Side-chain swaps in a minibinder against a Mut7-C RNase domain protein

The target, a Mut7-C RNase domain-containing protein from Chloroflexota, or possibly one domain of it: MPVARADFGMYTPPLYNRTVDEPCFLVDQNVGKLARWLRLLGYDAAFFTGEDDSRMVKQALAENRIILTRDTAIQYRRVATSGRLKVVTFETEDAEVQMRQLLSRFQLVDFSRPFTRCLEDNSLLRPVDKPAALNRVPAYTFKTQDEFMECPVCCRVYWRGSHWQALERRLARFRHQ

The starting binder, 67 residues long: VRKKRRRYEFRMTLRRFFRLLERLRKRFSSFYVYKLSDNMFFVNFRDDSGNTVSLFRFDNELIVFVR

Predicted complex (target, then binder):
Amino acid sequence: MPVARADFGMYTPPLYNRTVDEPCFLVDQNVGKLARWLRLLGYDAAFFTGEDDSRMVKQALAENRIILTRDTAIQYRRVATSGRLKVVTFETEDAEVQMRQLLSRFQLVDFSRPFTRCLEDNSLLRPVDKPAALNRVPAYTFKTQDEFMECPVCCRVYWRGSHWQALERRLARFRHQ
Amino acid sequence: VRKKRRRYEFRMTLRRFFRLLERLRKRFSSFYVYKLSDNMFFVNFRDDSGNTVSLFRFDNELIVFVR
Repeated sequence: MPVARADFGMYTPPLYNRTVDEPCFLVDQNVGKLARWLRLLGYDAAFFTGEDDSRMVKQALAENRIILTRDTAIQYRRVATSGRLKVVTFETEDAEVQMRQLLSRFQLVDFSRPFTRCLEDNSLLRPVDKPAALNRVPAYTFKTQDEFMECPVCCRVYWRGSHWQALERRLARFRHQ
Repeated sequence: VRKKRRRYEFRMTLRRFFRLLERLRKRFSSFYVYKLSDNMFFVNFRDDSGNTVSLFRFDNELIVFVR
């Protein structure tokens, strides 16, 4: 009975773990800030730690990743001009402009999945039961938050929430006009 | 997929942006706010039903995606 049915294709991945049809990135050292920012939005963004472009190209092909770089030579390699290798080359050194260009090109806001990736090492986060987060987060955070995630590699704990109080302070200035 | 996916782009002052965030905070059960830099903010609001509003602000430009 191996035949799949159309109604069996109803399964949708959990919201915070959806990776189907999303771009995956390989971030060159010369655009390194993009890795953390992409992970914050929930994208798979590996940081390239090797020493040469040929190793970066090989890794990107093997892992089906889009290279993000300021190195203009990579885009002219035959693997790139043929369309096998996907490369985004930035002419600006301004990381904020680079990020804005990525957001537009790949519609990254539209498909973002925050709270799903470790900002430091790109690992998928896993849930932590609240009692297990005791003494692993600030006491106020533990008291006020109910949902915790951890990186299985570095053991860093993440939670939803914000610097909302700092934002409210800034907002109060505008209310007083 | 037949989601109501609405993408909006605005030019909006920082003051108006924070007023928008204040209104959304009252309407959604949870949110995630991240300052990427002095000029870049990412905010994601989520309700108990899984509906979301994702906002990205760069300078005076704002992208909003409602899912």

The binder's sheet lies across a hydrophobic patch of the target (Trp37, Leu40, Leu41, Leu103, Val109, Pro114) bordered by charged Glu96, Arg100, Asp110 and Glu147. The binder's helix meets the target helix carrying Trp164, Leu167, Leu171 and Phe174.

All structures and binding outcomes here are computed, not measured. Each design is built on and compared with the baseline, the best sequence so far. Swapped residues always belong to the binder, and the partners they touch belong to the target.

Design 1 makes Leu36→Tyr and Phe41→Lys, at strand positions that rest on Trp37 and Leu167, respectively. The pair is predicted to be harmful. The model cannot place this binder reliably, so its contacts are unknown, though a charged lysine is plausibly a poor partner for leucine.

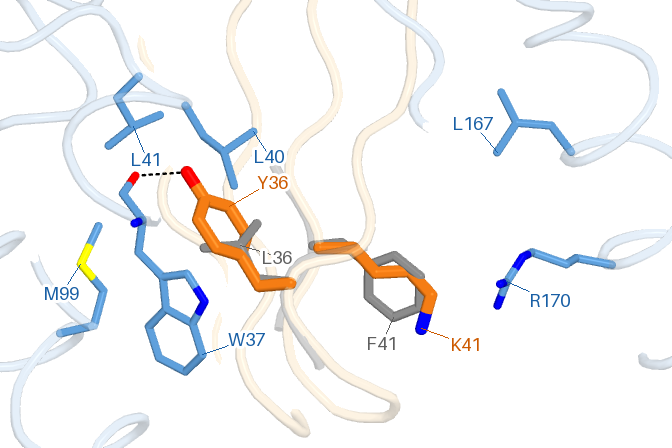
Leu36→Tyr and Phe41→Lys near target Trp37 and Leu167, with old side chains gray, new ones orange and target residues blue. Dashes in these pictures mark polar contacts in a single prediction; the description keeps to bonds found in a majority of the models.

Design 2 combines Arg7→Val, Arg15→Glu and Arg25→Lys. Arg7 forms a salt bridge with Asp110, Arg15 touches Gln177 and hydrogen-bonds to the Phe174 backbone, and Arg25 lies on Trp164 while pairing with Glu168. The design comes out behind in the prediction. Lys25 keeps both partners, but Glu15 loses the hydrogen bond and Val7 has no lasting contact. The missing polar links may account for the drop.

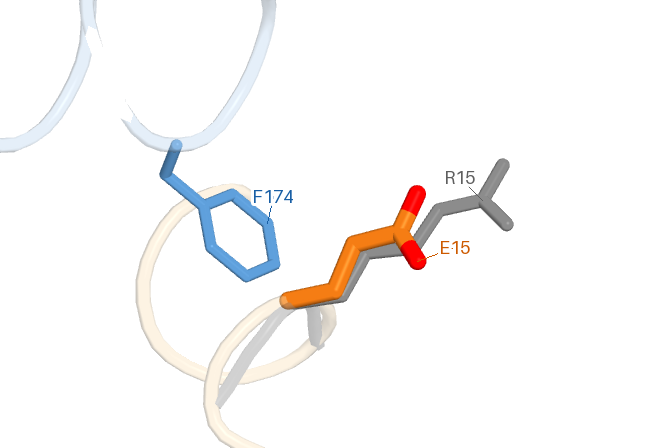
Arg15→Glu beside target Phe174, with the old binder laid onto the new pose.

Design 3 carries Phe18→Asn, Asn44→Asp and Phe65→Tyr. Phe18 sits among Leu167, Arg170, Leu171 and Phe174, while Asn44 touches Pro114 and Phe65 touches Asp110. This version underperforms in silico. Asp44 and Tyr65 retain those contacts, but Asn18 only grazes Leu171, and the binder's Arg7 loses its salt bridge. A small amide probably cannot fill the hydrophobic space the ring occupied.

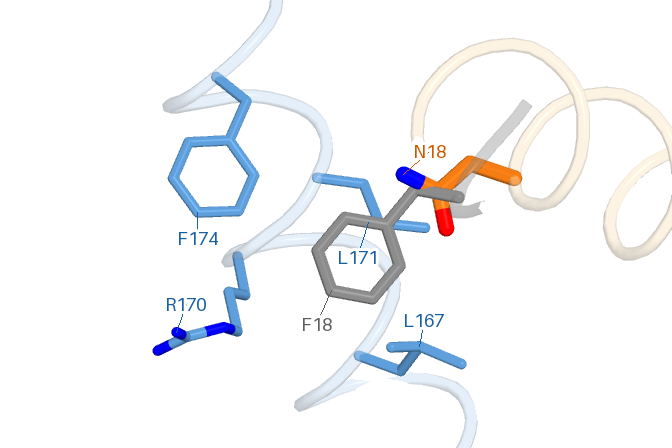
Phe18→Asn among target Leu167, Arg170, Leu171 and Phe174.

Design 4 tries Arg7→Tyr, Arg25→Lys and Phe58→Ala. The arginines pair with Asp110 and Glu168, and Phe58 spans Glu96 and Arg100. It is predicted to bind worse. Tyr7 still touches Asp110 but cannot offset its charge, Lys25 keeps only Trp164, and Ala58 reaches only Arg100. Lost charge pairing and lost surface could both contribute.

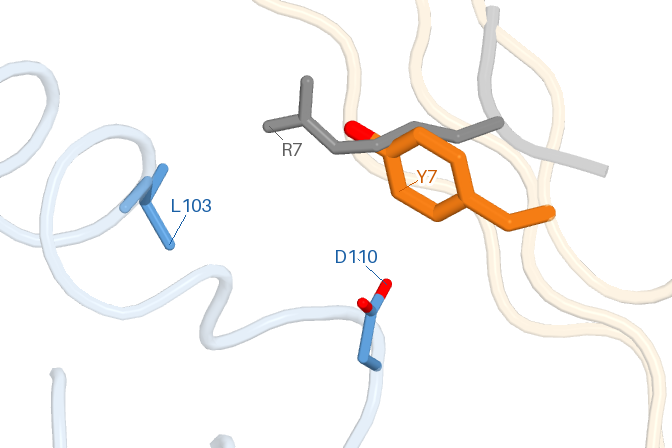
Arg7→Tyr near target Leu103 and Asp110.

Design 5 joins Phe10→Ile, at a position with no stable target contact, to Arg25→Lys, beside Trp164 and Glu168. It outperforms the baseline in silico, and both swaps carry forward. Lys25 preserves the packing and the salt bridge, Ile10 stays off the target, and the binder's Leu21 gains Leu167. These small differences do not clearly explain the gain.

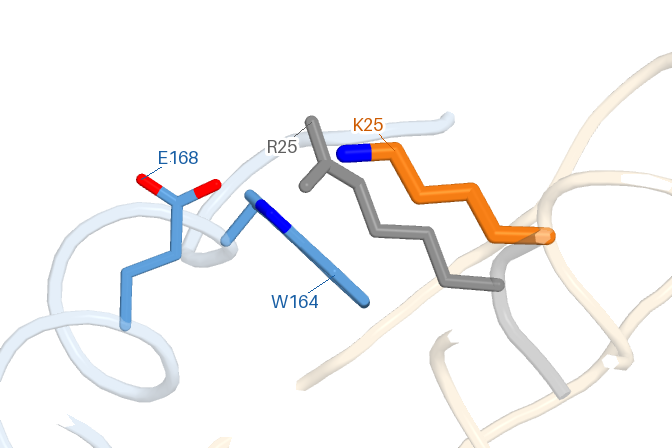
Arg25→Lys beside target Trp164 and Glu168.

Design 6 introduces Phe42→Val and Ser54→Ile. Phe42 reaches Leu40, Leu41, Ser112 and Pro114, whereas Ser54 just brushes Val109 and Ser112. The prediction puts this design far behind. Ile54 settles against Val109, but Val42 retains only Leu41 and the binder shifts. Valine is likely too short to bridge the target's helix and loop as the ring does.

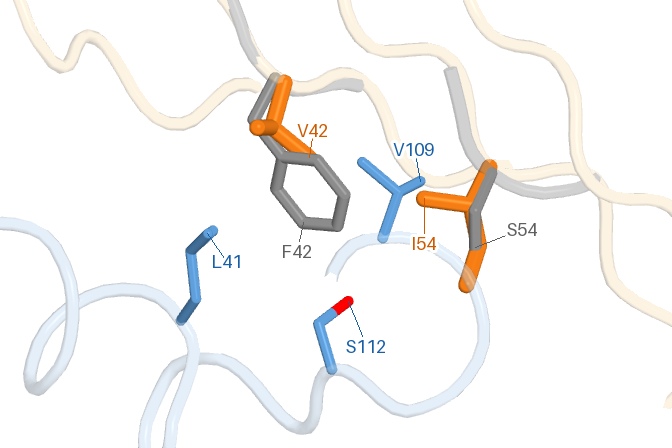
Phe42→Val and Ser54→Ile near target Leu41, Val109 and Ser112, with the old binder laid onto the new pose.

Design 7 makes Tyr34→Phe and Phe65→Ala. In the baseline, Tyr34 hydrogen-bonds to Arg36 and touches Leu40, Leu119 and His163, while Phe65 lies on Val109 and Asp110. The pair is predicted to be helpful and joins the baseline. Phe34 keeps only Leu40, Ala65 keeps both partners, and the binder's Arg5 picks up Phe111. Neither the hydroxyl at 34 nor the ring at 65 appears necessary, though the contacts leave the source of the gain unclear.

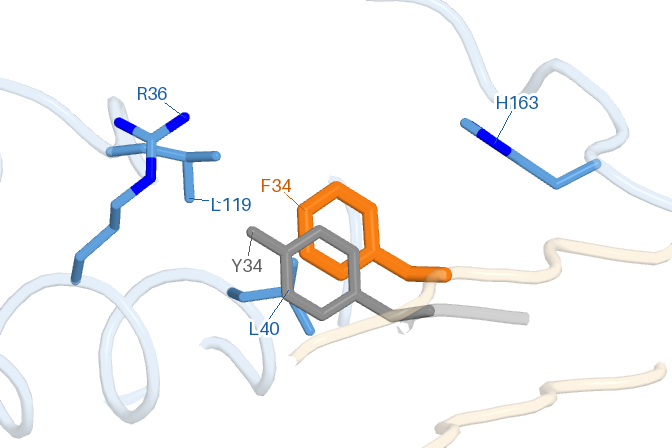
Tyr34→Phe among target Arg36, Leu40, Leu119 and His163.

Design 8 pairs Tyr32→Glu with Arg46→Gly. Tyr32 rests on Pro114 and Arg160, and Arg46 forms a salt bridge with Glu147 while lying close to the like-charged Arg160. The result underperforms in silico. Glu32 gains a salt bridge to Arg160 but leaves Pro114, and Gly46 loses hold of the target. The new ion pair apparently does not repay those losses, and glycine may also loosen the strand.

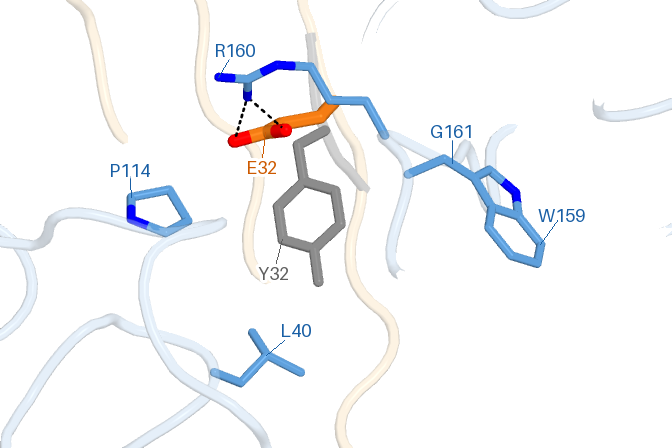
Tyr32→Glu near target Pro114 and Arg160.

Design 9 brings Tyr8→Ile, Phe18→Ile and Phe34→Val. Tyr8 touches the target's Arg5 and Phe8, Phe18 now covers Trp164, Glu168 and Leu171, and Phe34 meets Leu40. Predicted binding is worse. In a shifted pose, Ile8 falls out of contact and Ile18 keeps only Leu171, although Val34 holds Leu40 and adds Pro114. Together with the earlier asparagine, this suggests that position 18 needs size as well as hydrophobicity.

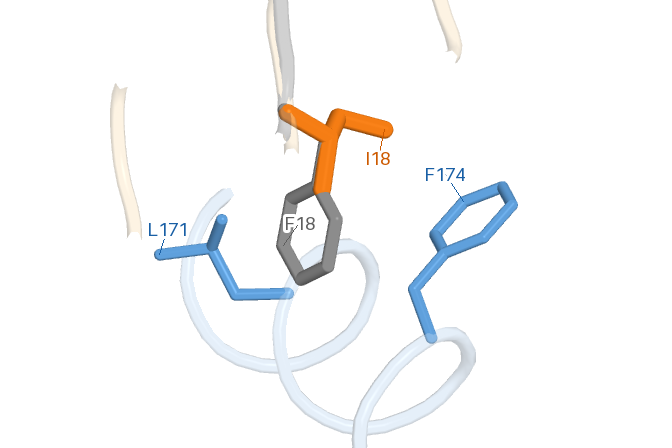
Phe18→Ile near target Leu171 and Phe174, with the old binder laid onto the new pose.

Design 10 tests Arg16→Val and Phe58→Asp. Arg16 has no regular partner, and Phe58 lies across Glu96 and Arg100. The combination is predicted to be very harmful. Val16 remains off the target, Asp58 touches only Arg100, without a salt bridge, and the pose moves. Like alanine, aspartate gives up the broad ring, and its charge may also be unwelcome near Glu96.

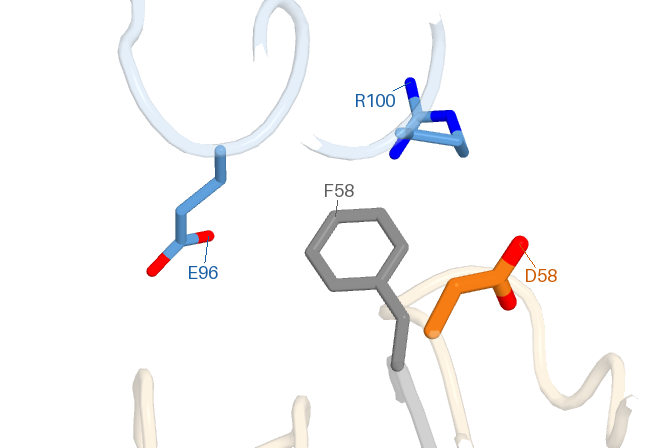
Phe58→Asp beside target Glu96 and Arg100.

Design 11 holds Leu24→Tyr and Glu61→Gly. Leu24 touches Val3, and Glu61 pairs with Arg100. It falls behind the baseline in the prediction. Neither new residue keeps a target contact, and the binder repositions. Losing the salt bridge is a likely cost, but it cannot be separated from the change at 24.

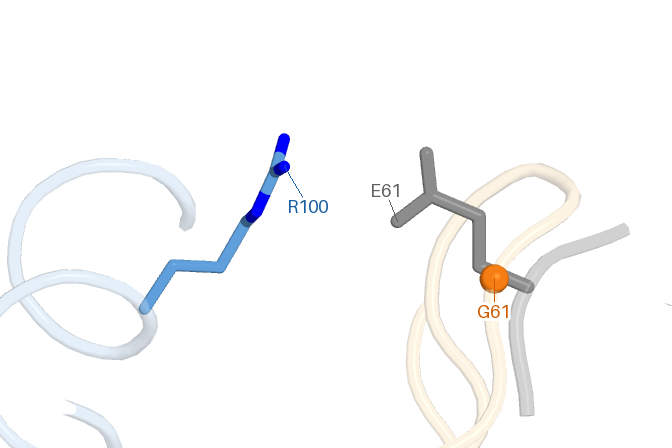
Glu61→Gly beside target Arg100.

Design 12 makes Arg23→Gln, away from the target, and Ile63→Leu, against Val109. In silico, it underperforms. Gln23 finds no partner, Leu63 keeps Val109 and adds Leu103, and the binder's Leu14 slips off Arg170. The contacts offer little explanation, although leucine generally suits a strand less well than branched isoleucine.

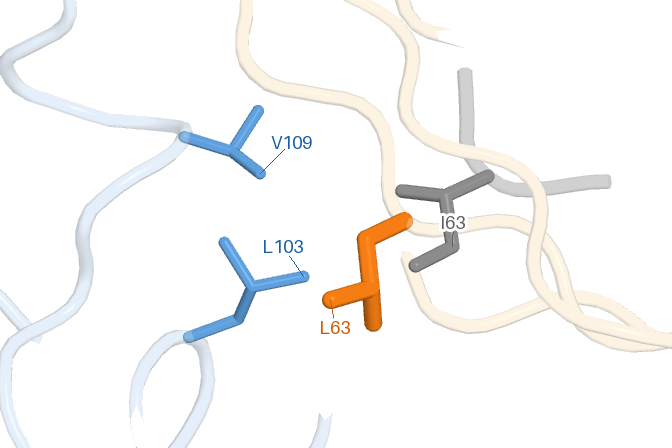
Ile63→Leu beside target Leu103 and Val109.

Design 13 combines Val33→Tyr, Leu36→Trp and Phe56→Leu. Val33 touches His163, Leu36 touches Trp37, and Phe56 covers Leu103 and Val109. It is predicted to bind much worse. Leu56 keeps its partners, Tyr33 adds Leu167, and Trp36 adds Leu41 and Met99, yet the pose shifts and the binder's Met40 loses Trp37. The larger rings may crowd an already close fit, which would also agree with the earlier tyrosine at 36.

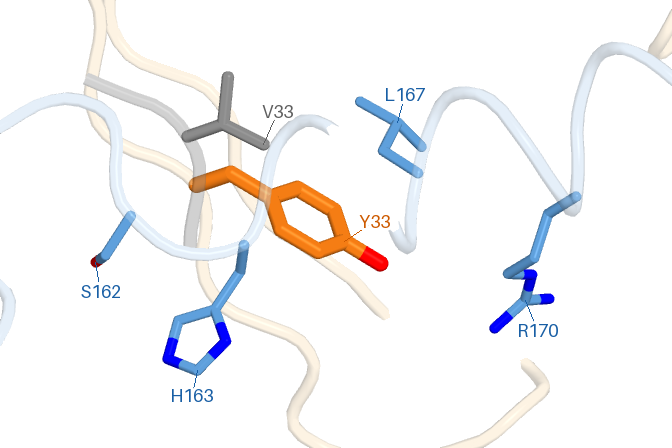
Val33→Tyr near target His163 and Leu167.

Design 14 applies Arg7→Tyr and Asn44→Val. Arg7 pairs with Asp110, and Asn44 touches Pro114 and hydrogen-bonds to Arg160. This pair comes out behind in the prediction. With the binder displaced, Tyr7 only skims Leu103 and Ser104, and Val44 hardly reaches Pro114. Neither side chain reproduces the polar link it replaces, which is the probable cost.

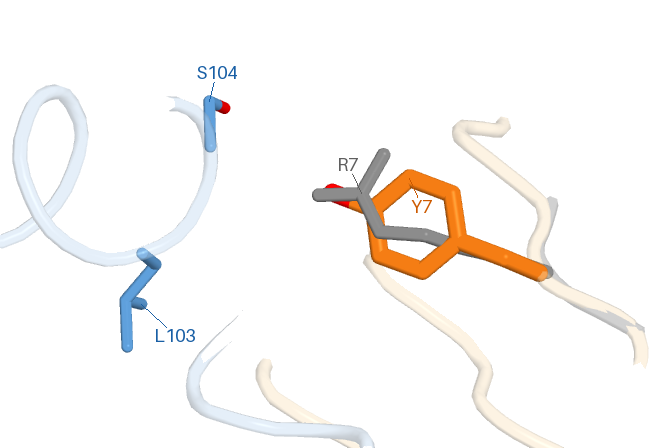
Arg7→Tyr near target Leu103 and Ser104, with the old binder laid onto the new pose.

Design 15 uses Arg7→Leu and Glu61→Asp, at the salt bridges to Asp110 and Arg100. It underperforms by a wide margin in silico. Leu7 makes only glancing contact with Asp110, which pairs with the binder's Arg5 instead, and Asp61 still reaches Arg100. However, the pose shifts and the binder's Phe42 loses Leu40 and Ser112. The original long side chains may let both bridges form without disturbing the central packing.

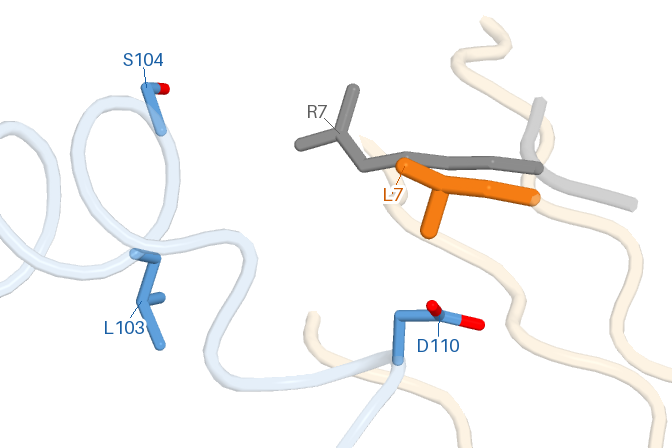
Arg7→Leu near target Leu103, Ser104 and Asp110.

Design 16 makes Leu14→Phe, Arg15→Glu and Phe31→Val. Leu14 touches Arg170 and Phe174, Arg15 lightly brushes Leu171, Phe174 and Arg175, and Phe31 lies on Trp164. The design comes out ahead in the prediction and becomes the baseline. Phe14 reaches Leu167, Arg170, Leu171 and Phe174, Glu15 rests on Leu171, and Val31 only grazes Arg160 and Trp164. Fuller coverage of the target helix by Phe14 is a plausible cause, though no design isolates it.

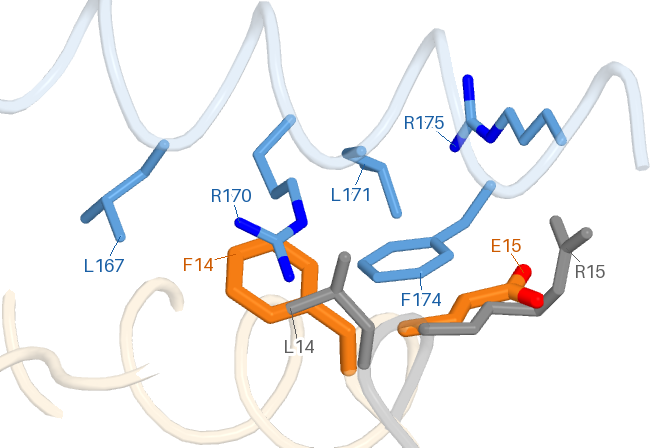
Leu14→Phe and Arg15→Glu along target Leu167, Arg170, Leu171, Phe174 and Arg175.

Design 16 is the best overall, with a confidently modelled interface and far better predicted binding than the start. It carries Phe10→Ile, Leu14→Phe, Arg15→Glu, Arg25→Lys, Phe31→Val, Tyr34→Phe and Phe65→Ala.

Its sequence: VRKKRRRYEIRMTFERFFRLLERLKKRFSSVYVFKLSDNMFFVNFRDDSGNTVSLFRFDNELIVAVR

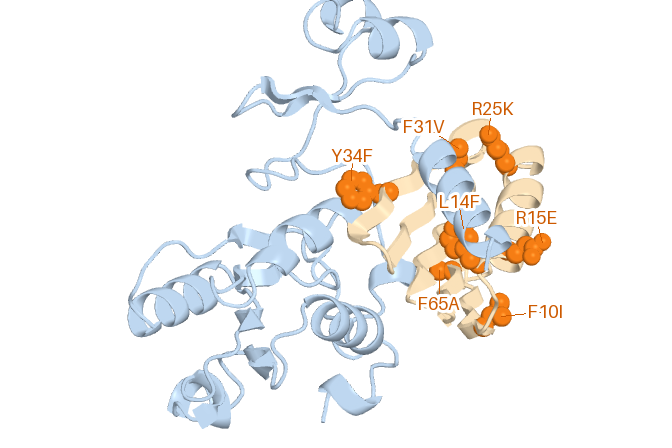
The final complex, with the target pale blue, the binder pale orange and side chains that differ from the start as orange spheres.

Because the swaps came in groups, lessons about single positions are inferences. The predictions favor large hydrophobic rings at binder positions 14 and 18, against the target helix from Trp164 to Phe174. On the sheet, they favor aromatics at 32 over Pro114, at 34 over Leu40, at 41 over Leu167, at 42 between Leu41 and Pro114, at 56 over Leu103 and Val109, and at 58 across Glu96 and Arg100. Around this core, they favor long charged side chains, with binder Arg7, Arg46 and Glu61 meeting target Asp110, Glu147 and Arg100. Small residues are tolerated at binder positions 31 and 65.

The changes to avoid, by these predictions, are shrinking the rings at 18, 42 or 58, putting charge in place of packed aromatics, removing the edge salt bridges, and adding bulk at 33 and 36, where valine and leucine already fit against the target.